Client: The target is the damage-inducible protein DinB from Cytophagales.

Target sequence: MSFIEEYIAEFEHEAARTRKLLKAIPQDQLQWQPHEKSMTFARLGMHISNLNRWIVTGLTTEAIDFGEVNMRAPKAESVDDILAFFEETLAQAIHQLKQATEDDLQIVWKATFGEKVFMETTRKSLLKNEIKHIVHHRGQLTVFLRMVDAHVPGLFGPSADDRAKQSV

Starting minibinder: SEEEEEEEELEERIEQFVEFARDFIADNRDYLEGLKEILEMLEEEAKKIGGVSEYLMSSLEDLLDEVEEALKQ

Backbone model:
């Protein structure tokens, strides 16, 4: 199985887990945040959804200038807004992954701010990092859910609340 | 308004930059020096314009501290 085929399978599997958590966001707590220096539920949900667009950008460009606004996420007024944006960006990412070739993944990709280059990597490394990013922020989301006493869905099996007393 | 749009654009540039740069801090000293310069400029712009969220201001400050610590190695 090629890297791209394995990546698509992993990405779709992780997306299903992310969807469960986004659906669990309480509608009446969208502006809740654990601290003034933390994201709100709405911002975190849209941020997680927006991460899918880095796959598209990484596969369709060879550089990006962070001195410009590149990927502005819309504001969410509801959980349905967050889910709609998540599904839209997910579909776009999967489409681009299916168009990519293994040779494309060796292309060097650059991050600049104006004329200043501050990072060079390969497209393959960008893709690997995106799953780490999604999992990281999704972990933050599980903590938010706990703090407001919302249900925390099981992602890799039963949640801490659902952890079975049953033997294997 | 034009002022409100300028604040939103600055906030978006900060968010995309900090989130991306946090994951790709390299051991390369030239890149670290470049990151420091960019972060200092963004922090200065945010202080002048105002209206940037405390989340993003703290993210800038935390990342700048991390880069400065890396440069002392």
């Amino acid at each position: 199985m090629s890297f791209i085929e394995e990546y698509i399978a992993e990405f779709e599997h992780e997306a299903a887990r992310t969807r469960k958590l986004l659906k669990a966001i309480p509608q009446d707590q969208l502006q809740w945040q654990p601290h003034e220096k933390s994201m709100t539920f709405a911002r975190l949900g849209m941020h997680i959804s927006n991460l899918n667009r880095w796959i598209v950008t990484g596969l369709t460009t060879e550089a990006i200038d962070f001195g410009e606004v590149n990927m502005r996420a819309p504001k969410a007024e509801s959980v349905d807004d967050i889910l709609a944006f998540f599904e839209e960006t997910l579909a776009q990412a999967i489409h681009q992954l299916k168009q990519a070739t293994e040779d494309d993944l060796q292309i060097v990709w650059k991050a600049t701010f104006g004329e200043k280059v501050f990072m060079e990597t390969t497209r393959k490394s960008l893709l690997k990092n995106e799953i780490k990013h999604i999992v990281h922020h999704r972990g933050q989301l599980t903590v938010f859910l706990r703090m407001v006493d919302a249900h925390v869905p099981g992602l890799f099996g039963p949640s801490a609340d659902d952890r079975a007393k049953q033997s294997v | 308004s034009e002022e409100e749009e300028e604040e939103e654009e600055l906030e978006e540039r900060i968010e995309q930059f900090v989130e991306f740069a946090r994951d790709f801090i390299a051991d390369n000293r030239d890149y670290l020096e470049g990151l420091k310069e960019i972060l200092e400029m963004l922090e200065e712009e945010a202080k002048k314009i105002g209206g940037v969220s405390e989340y993003l201001m703290s993210s800038l400050e935390d990342l700048l501290d991390e880069v400065e610590e890396a440069l002392k190695q």

Consultant: Every structure and change in binding here is computed, and none is confirmed by measurement.

Client: In the binder's first helix, R13 lies against target G67, E68 and V69, and E15 forms a salt bridge with target R43. Do R13E and E15D improve complementarity?

Consultant: No, predicted binding worsens. D15 keeps the bridge, but E13 leaves that target loop and only grazes target F113. Other replacements also leave the loop, as we can infer a shorter side chain would, so charge reversal may matter more.

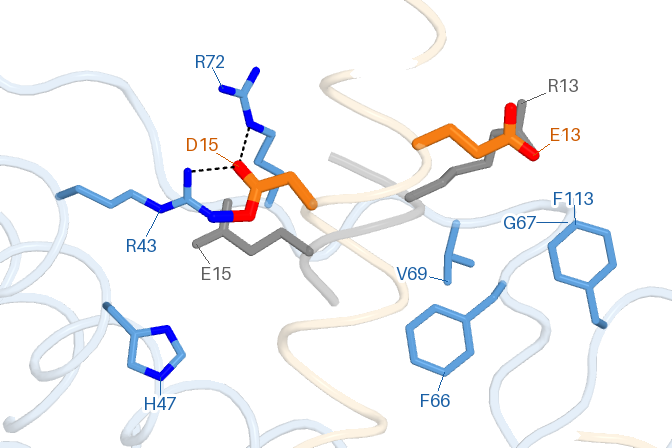
R13E and E15D near target R43, G67, V69 and F113, with old side chains gray, new ones orange and target residues blue. Each close-up shows one of several predicted models, with close polar atoms joined by dashes; the description keeps to bonds found in a majority of the models.

Client: Binder E37, in the second helix, pairs with target K116. Explain what R13L with E37S does to binding.

Consultant: It leaves predicted binding about unchanged. L13 rests on target F113, and S37 touches K116 without the salt bridge. A new bridge from binder E9 to target R72 may compensate.

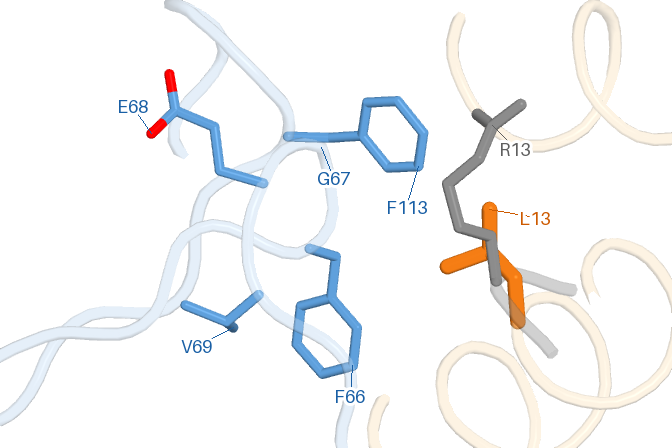
R13L beside target G67, E68, V69 and F113.

Client: Binder D23, in a loop, hydrogen-bonds to target H133. Could you help me understand how E15Y with D23S affects recognition?

Consultant: Modelled recognition looks essentially the same. Y15 trades the R43 bridge for packing and a hydrogen bond with target H47, while S23 bonds to target N129 and H133. The exchanges probably balance.

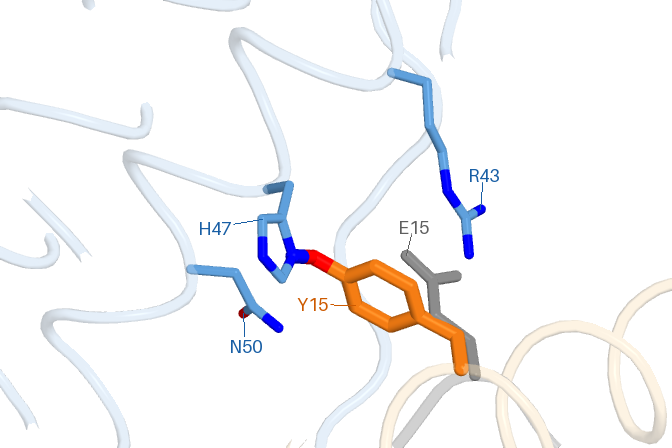
E15Y with target R43, H47 and N50.

Client: Binder Y31, in the second helix, covers target strand residues V117, F118 and M119. Is R13T with Y31N harmful or helpful?

Consultant: Neither; the prediction is roughly neutral. T13 meets target F113, and N31 retains V117 and F118. Binder N28 picks up M119 and bonds to the F118 backbone, perhaps making up for the missing ring.

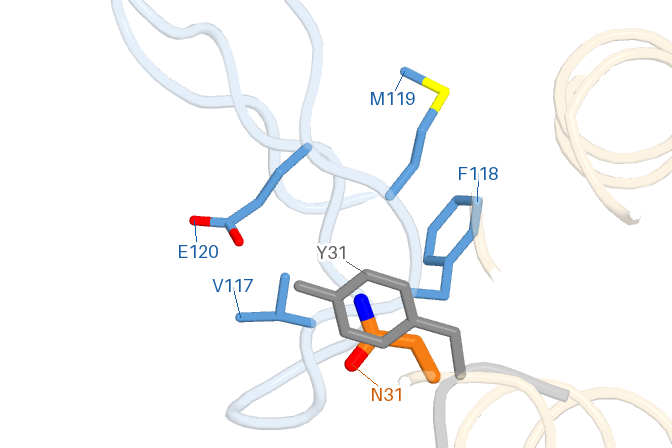
Y31N along target V117, F118, M119 and E120.

Client: Binder F17, in the first helix, nestles among target F66, F113 and F118. Does F17Y with E37R disrupt association?

Consultant: Yes, severely in the prediction, and no reliable bound arrangement emerges. A hydroxyl among nonpolar rings could be costly, as could a positive charge beside target K116, but both explanations are guesses.

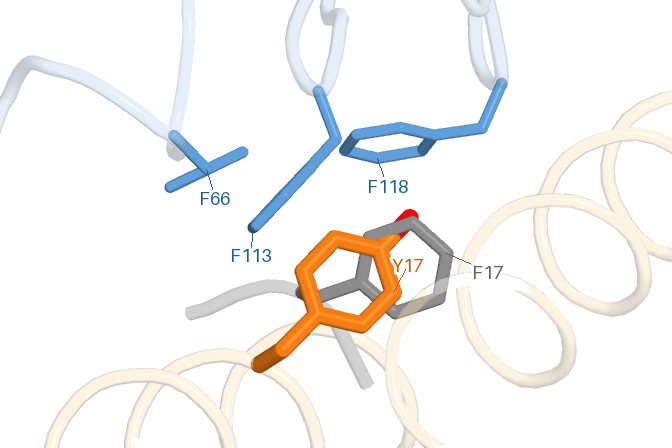
F17Y with target F66, F113 and F118.

Client: Binder G34, in the second helix, only brushes target K116, the partner of E37. Do G34N and E37D improve complementarity?

Consultant: Yes, predicted binding improves, and this mutant becomes the working design. N34 hydrogen-bonds to the backbone of target V117 and F118, while D37 scarcely reaches K116. An amide suits an exposed strand edge, which may explain the gain, though neither substitution appears alone.

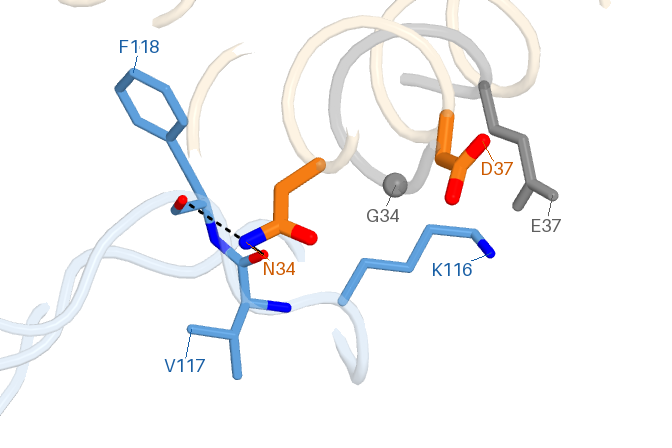
G34N and E37D beside target K116, V117 and F118.

Client: Binder F17 still sits among the target phenylalanines, and Y31 now touches target M119 and bonds to the E120 backbone. Explain what F17V with Y31N does.

Consultant: It enhances predicted binding, and both are carried forward. The binder shifts, with V17 against target F66 and F118, and N31 against target V117 and F118. Smaller side chains may let it settle better. Y31N was part of a neutral pair earlier, so its share is unclear.

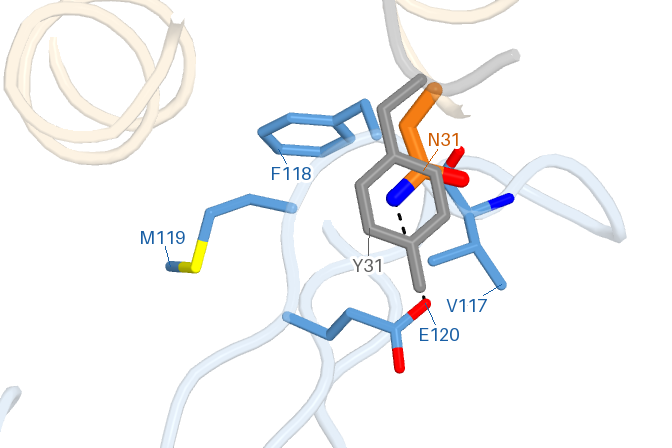
Y31N by target V117, F118, M119 and E120, with the old binder laid onto the new pose.

Client: Binder E12, in the first helix, contacts target N70, M71 and R72; binder E54, in the third, contacts target E36 and K37. How do E12A and E54P affect recognition?

Consultant: Predicted recognition improves greatly, making this the working design. A12 touches R72, which gains a salt bridge with binder E11, and P54 keeps both neighbors. Alanine may make room for R72, while proline removes a negative charge near E36 and could steady the helix's start. Their contributions can't be separated.

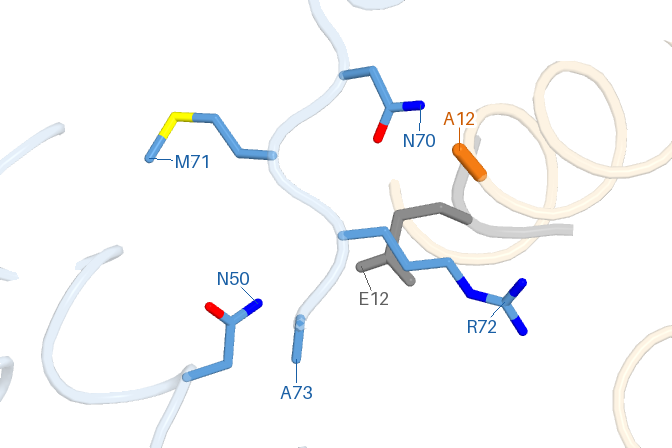
E12A beside target N70, M71, R72 and A73.

Client: Binder V17 now touches target F113 and F118, and binder M41, in the second helix, touches F113. Is V17I with M41F harmful or helpful?

Consultant: Harmful, by prediction. I17 adds target F66 and F41 stays on F113, though binder F20 loses F118. The contacts don't clearly explain the decline.

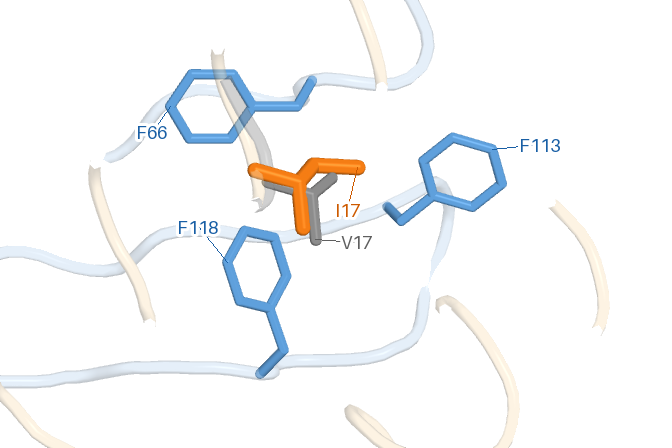
V17I among target F66, F113 and F118.

Client: Binder E15 now bridges to target R72, and Y55, in the third helix, lies across target K37, S38 and M39. Does E15F with Y55Q disrupt association?

Consultant: Yes, modelled association is badly disrupted. F15 moves to target H47, both E11 and position 15 lose their R72 bridges, and Q55 keeps only K37. Weakening two separate patches probably compounds the damage.

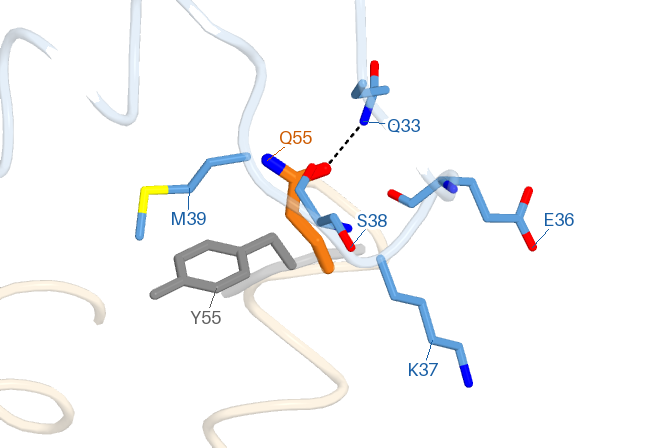
Y55Q beside target E36, K37, S38 and M39.

Client: Binder F24, in the loop, rests on target M119, T121 and N129. Do F24L and Y55R improve complementarity?

Consultant: No, computed binding worsens. L24 loses T121. R55 keeps the tyrosine's partners but brings a positive charge near target R72. Reduced packing and repulsion are both plausible causes.

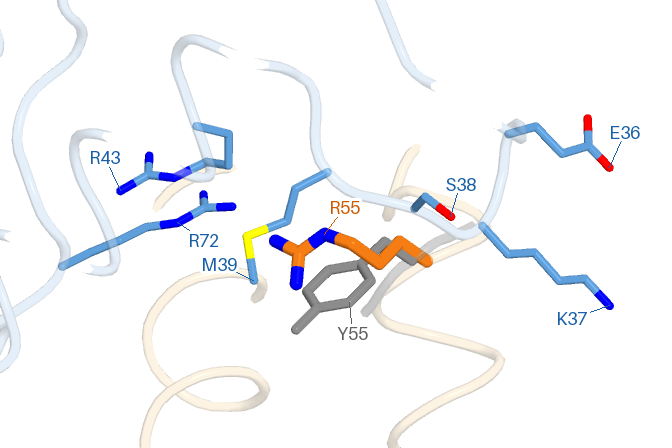
Y55R with target K37, S38, M39, R43 and R72.

Client: Binder R13 bonds to the target G67 backbone and touches F113. Binder N28, in the second helix, touches target M119 and bonds to the E120 backbone. Explain what R13T with N28P does.

Consultant: It sharply impairs predicted binding. T13 keeps only F113, and P28 makes no lasting contact. R13T was tolerated in an earlier setting, so I suspect the proline, which cannot donate a hydrogen bond and may distort the helix.

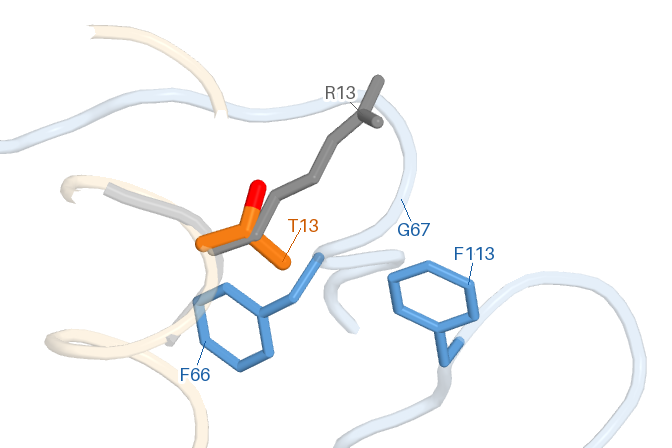
R13T near target F66, G67 and F113.

Client: Binder S58, in the third helix, touches target K37. Help me understand how S58A affects recognition alongside F24Y, at the M119 patch.

Consultant: Recognition looks much the same in the model. A58 keeps K37. Y24 preserves the ring's contacts and bonds to target N129, while binder D23 lets go of it, suggesting an even trade.

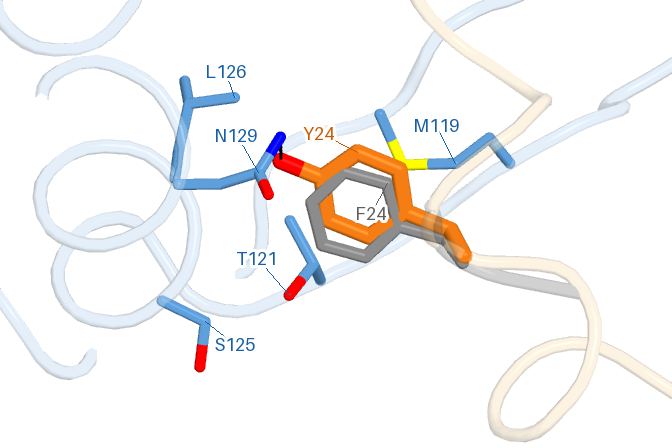
F24Y among target M119, T121, L126 and N129.

Client: Binder L42, in the second helix, leans on target F113. Is L42Y with Y55D harmful or helpful?

Consultant: The prediction says very harmful. Y42 only skims target F66 and F113, and D55 gives up target S38 and M39. Both sites seem to lose close packing, and binder E11 also loses its R72 bridge.

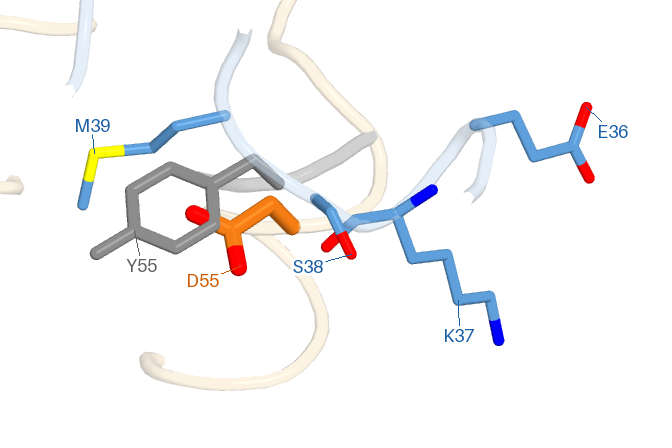
Y55D beside target E36, K37, S38 and M39.

Client: Binder D23, next to F24, packs against and bonds to target N129 and H133. Does D23S with F24M disrupt association?

Consultant: Yes, predicted association weakens. S23 keeps the hydrogen bonds but not the packing, and M24 loses N129. Since D23S was tolerated in another pair, the missing ring may matter more.

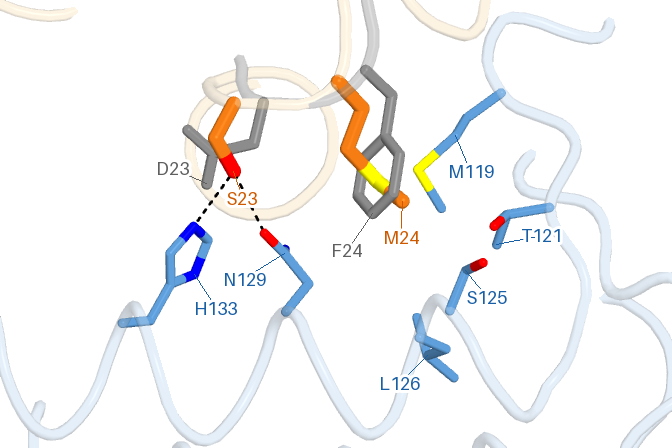
D23S and F24M with target M119, T121, N129 and H133.

Client: Binder N34 touches target K116 and bonds to the V117 backbone. Does N34H, with Y55W at the K37 loop, improve complementarity?

Consultant: No, modelled binding worsens greatly. H34 keeps the same contacts, and W55 even adds target R43. Binder Q16 and N31 lose hydrogen bonds elsewhere, so the bulkier rings may displace the binder, but the local contacts don't account for the drop.

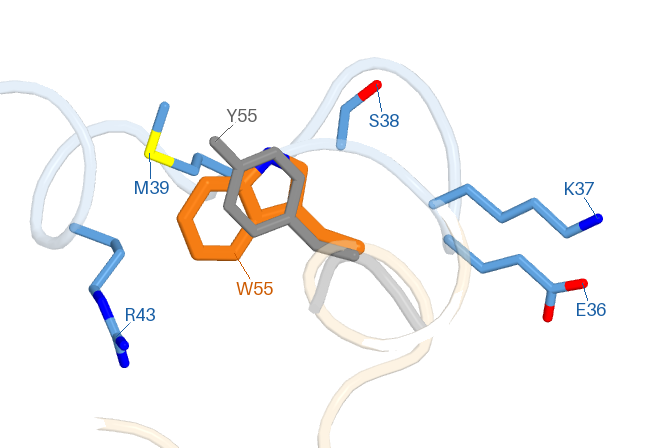
Y55W with target K37, S38, M39 and R43.

Client: Which design comes out best, and what does this target want?

Consultant: The best carries E12A, F17V, Y31N, G34N, E37D and E54P. It is predicted to bind far better than the start, with a confidently modelled interface.

Final sequence: SEEEEEEEELEARIEQVVEFARDFIADNRDNLENLKDILEMLEEEAKKIGGVSPYLMSSLEDLLDEVEEALKQ

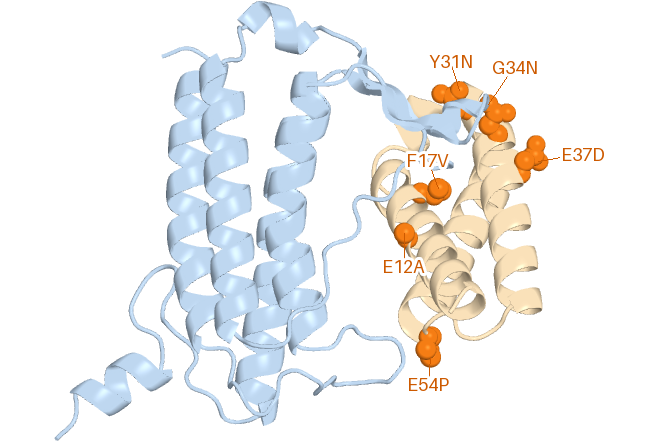
The final complex, with the target pale blue, the binder pale orange and side chains that differ from the start as orange spheres.

Consultant: The predictions favor a nonpolar center: binder V17, F20, L35, I38, M41 and L42 against the patch formed by target F66, F113 and F118. F20 also reaches target W54, W109 and L126, but neither it nor L35 or I38 is varied here.

Around that center, they favor asparagines at binder 28, 31 and 34 bonding along the target's V117 to E120 strand, and D37 near target K116. Target R72 suits a small residue at binder 12 flanked by acidic E11 and E15, while binder Q16 bonds to that loop's backbone. Binder 24 suits phenylalanine or tyrosine, beside D23 at target N129 and H133. On the target's K37 loop, P54 and Y55 are favored, and every mutant replacing that tyrosine fares worse.

They caution against proline at 28, glutamate at 13, positive charge near target K116 or R72, and bulkier side chains at 17, 41 or 42. Because the substitutions all come in pairs, each of these single-position preferences remains an inference.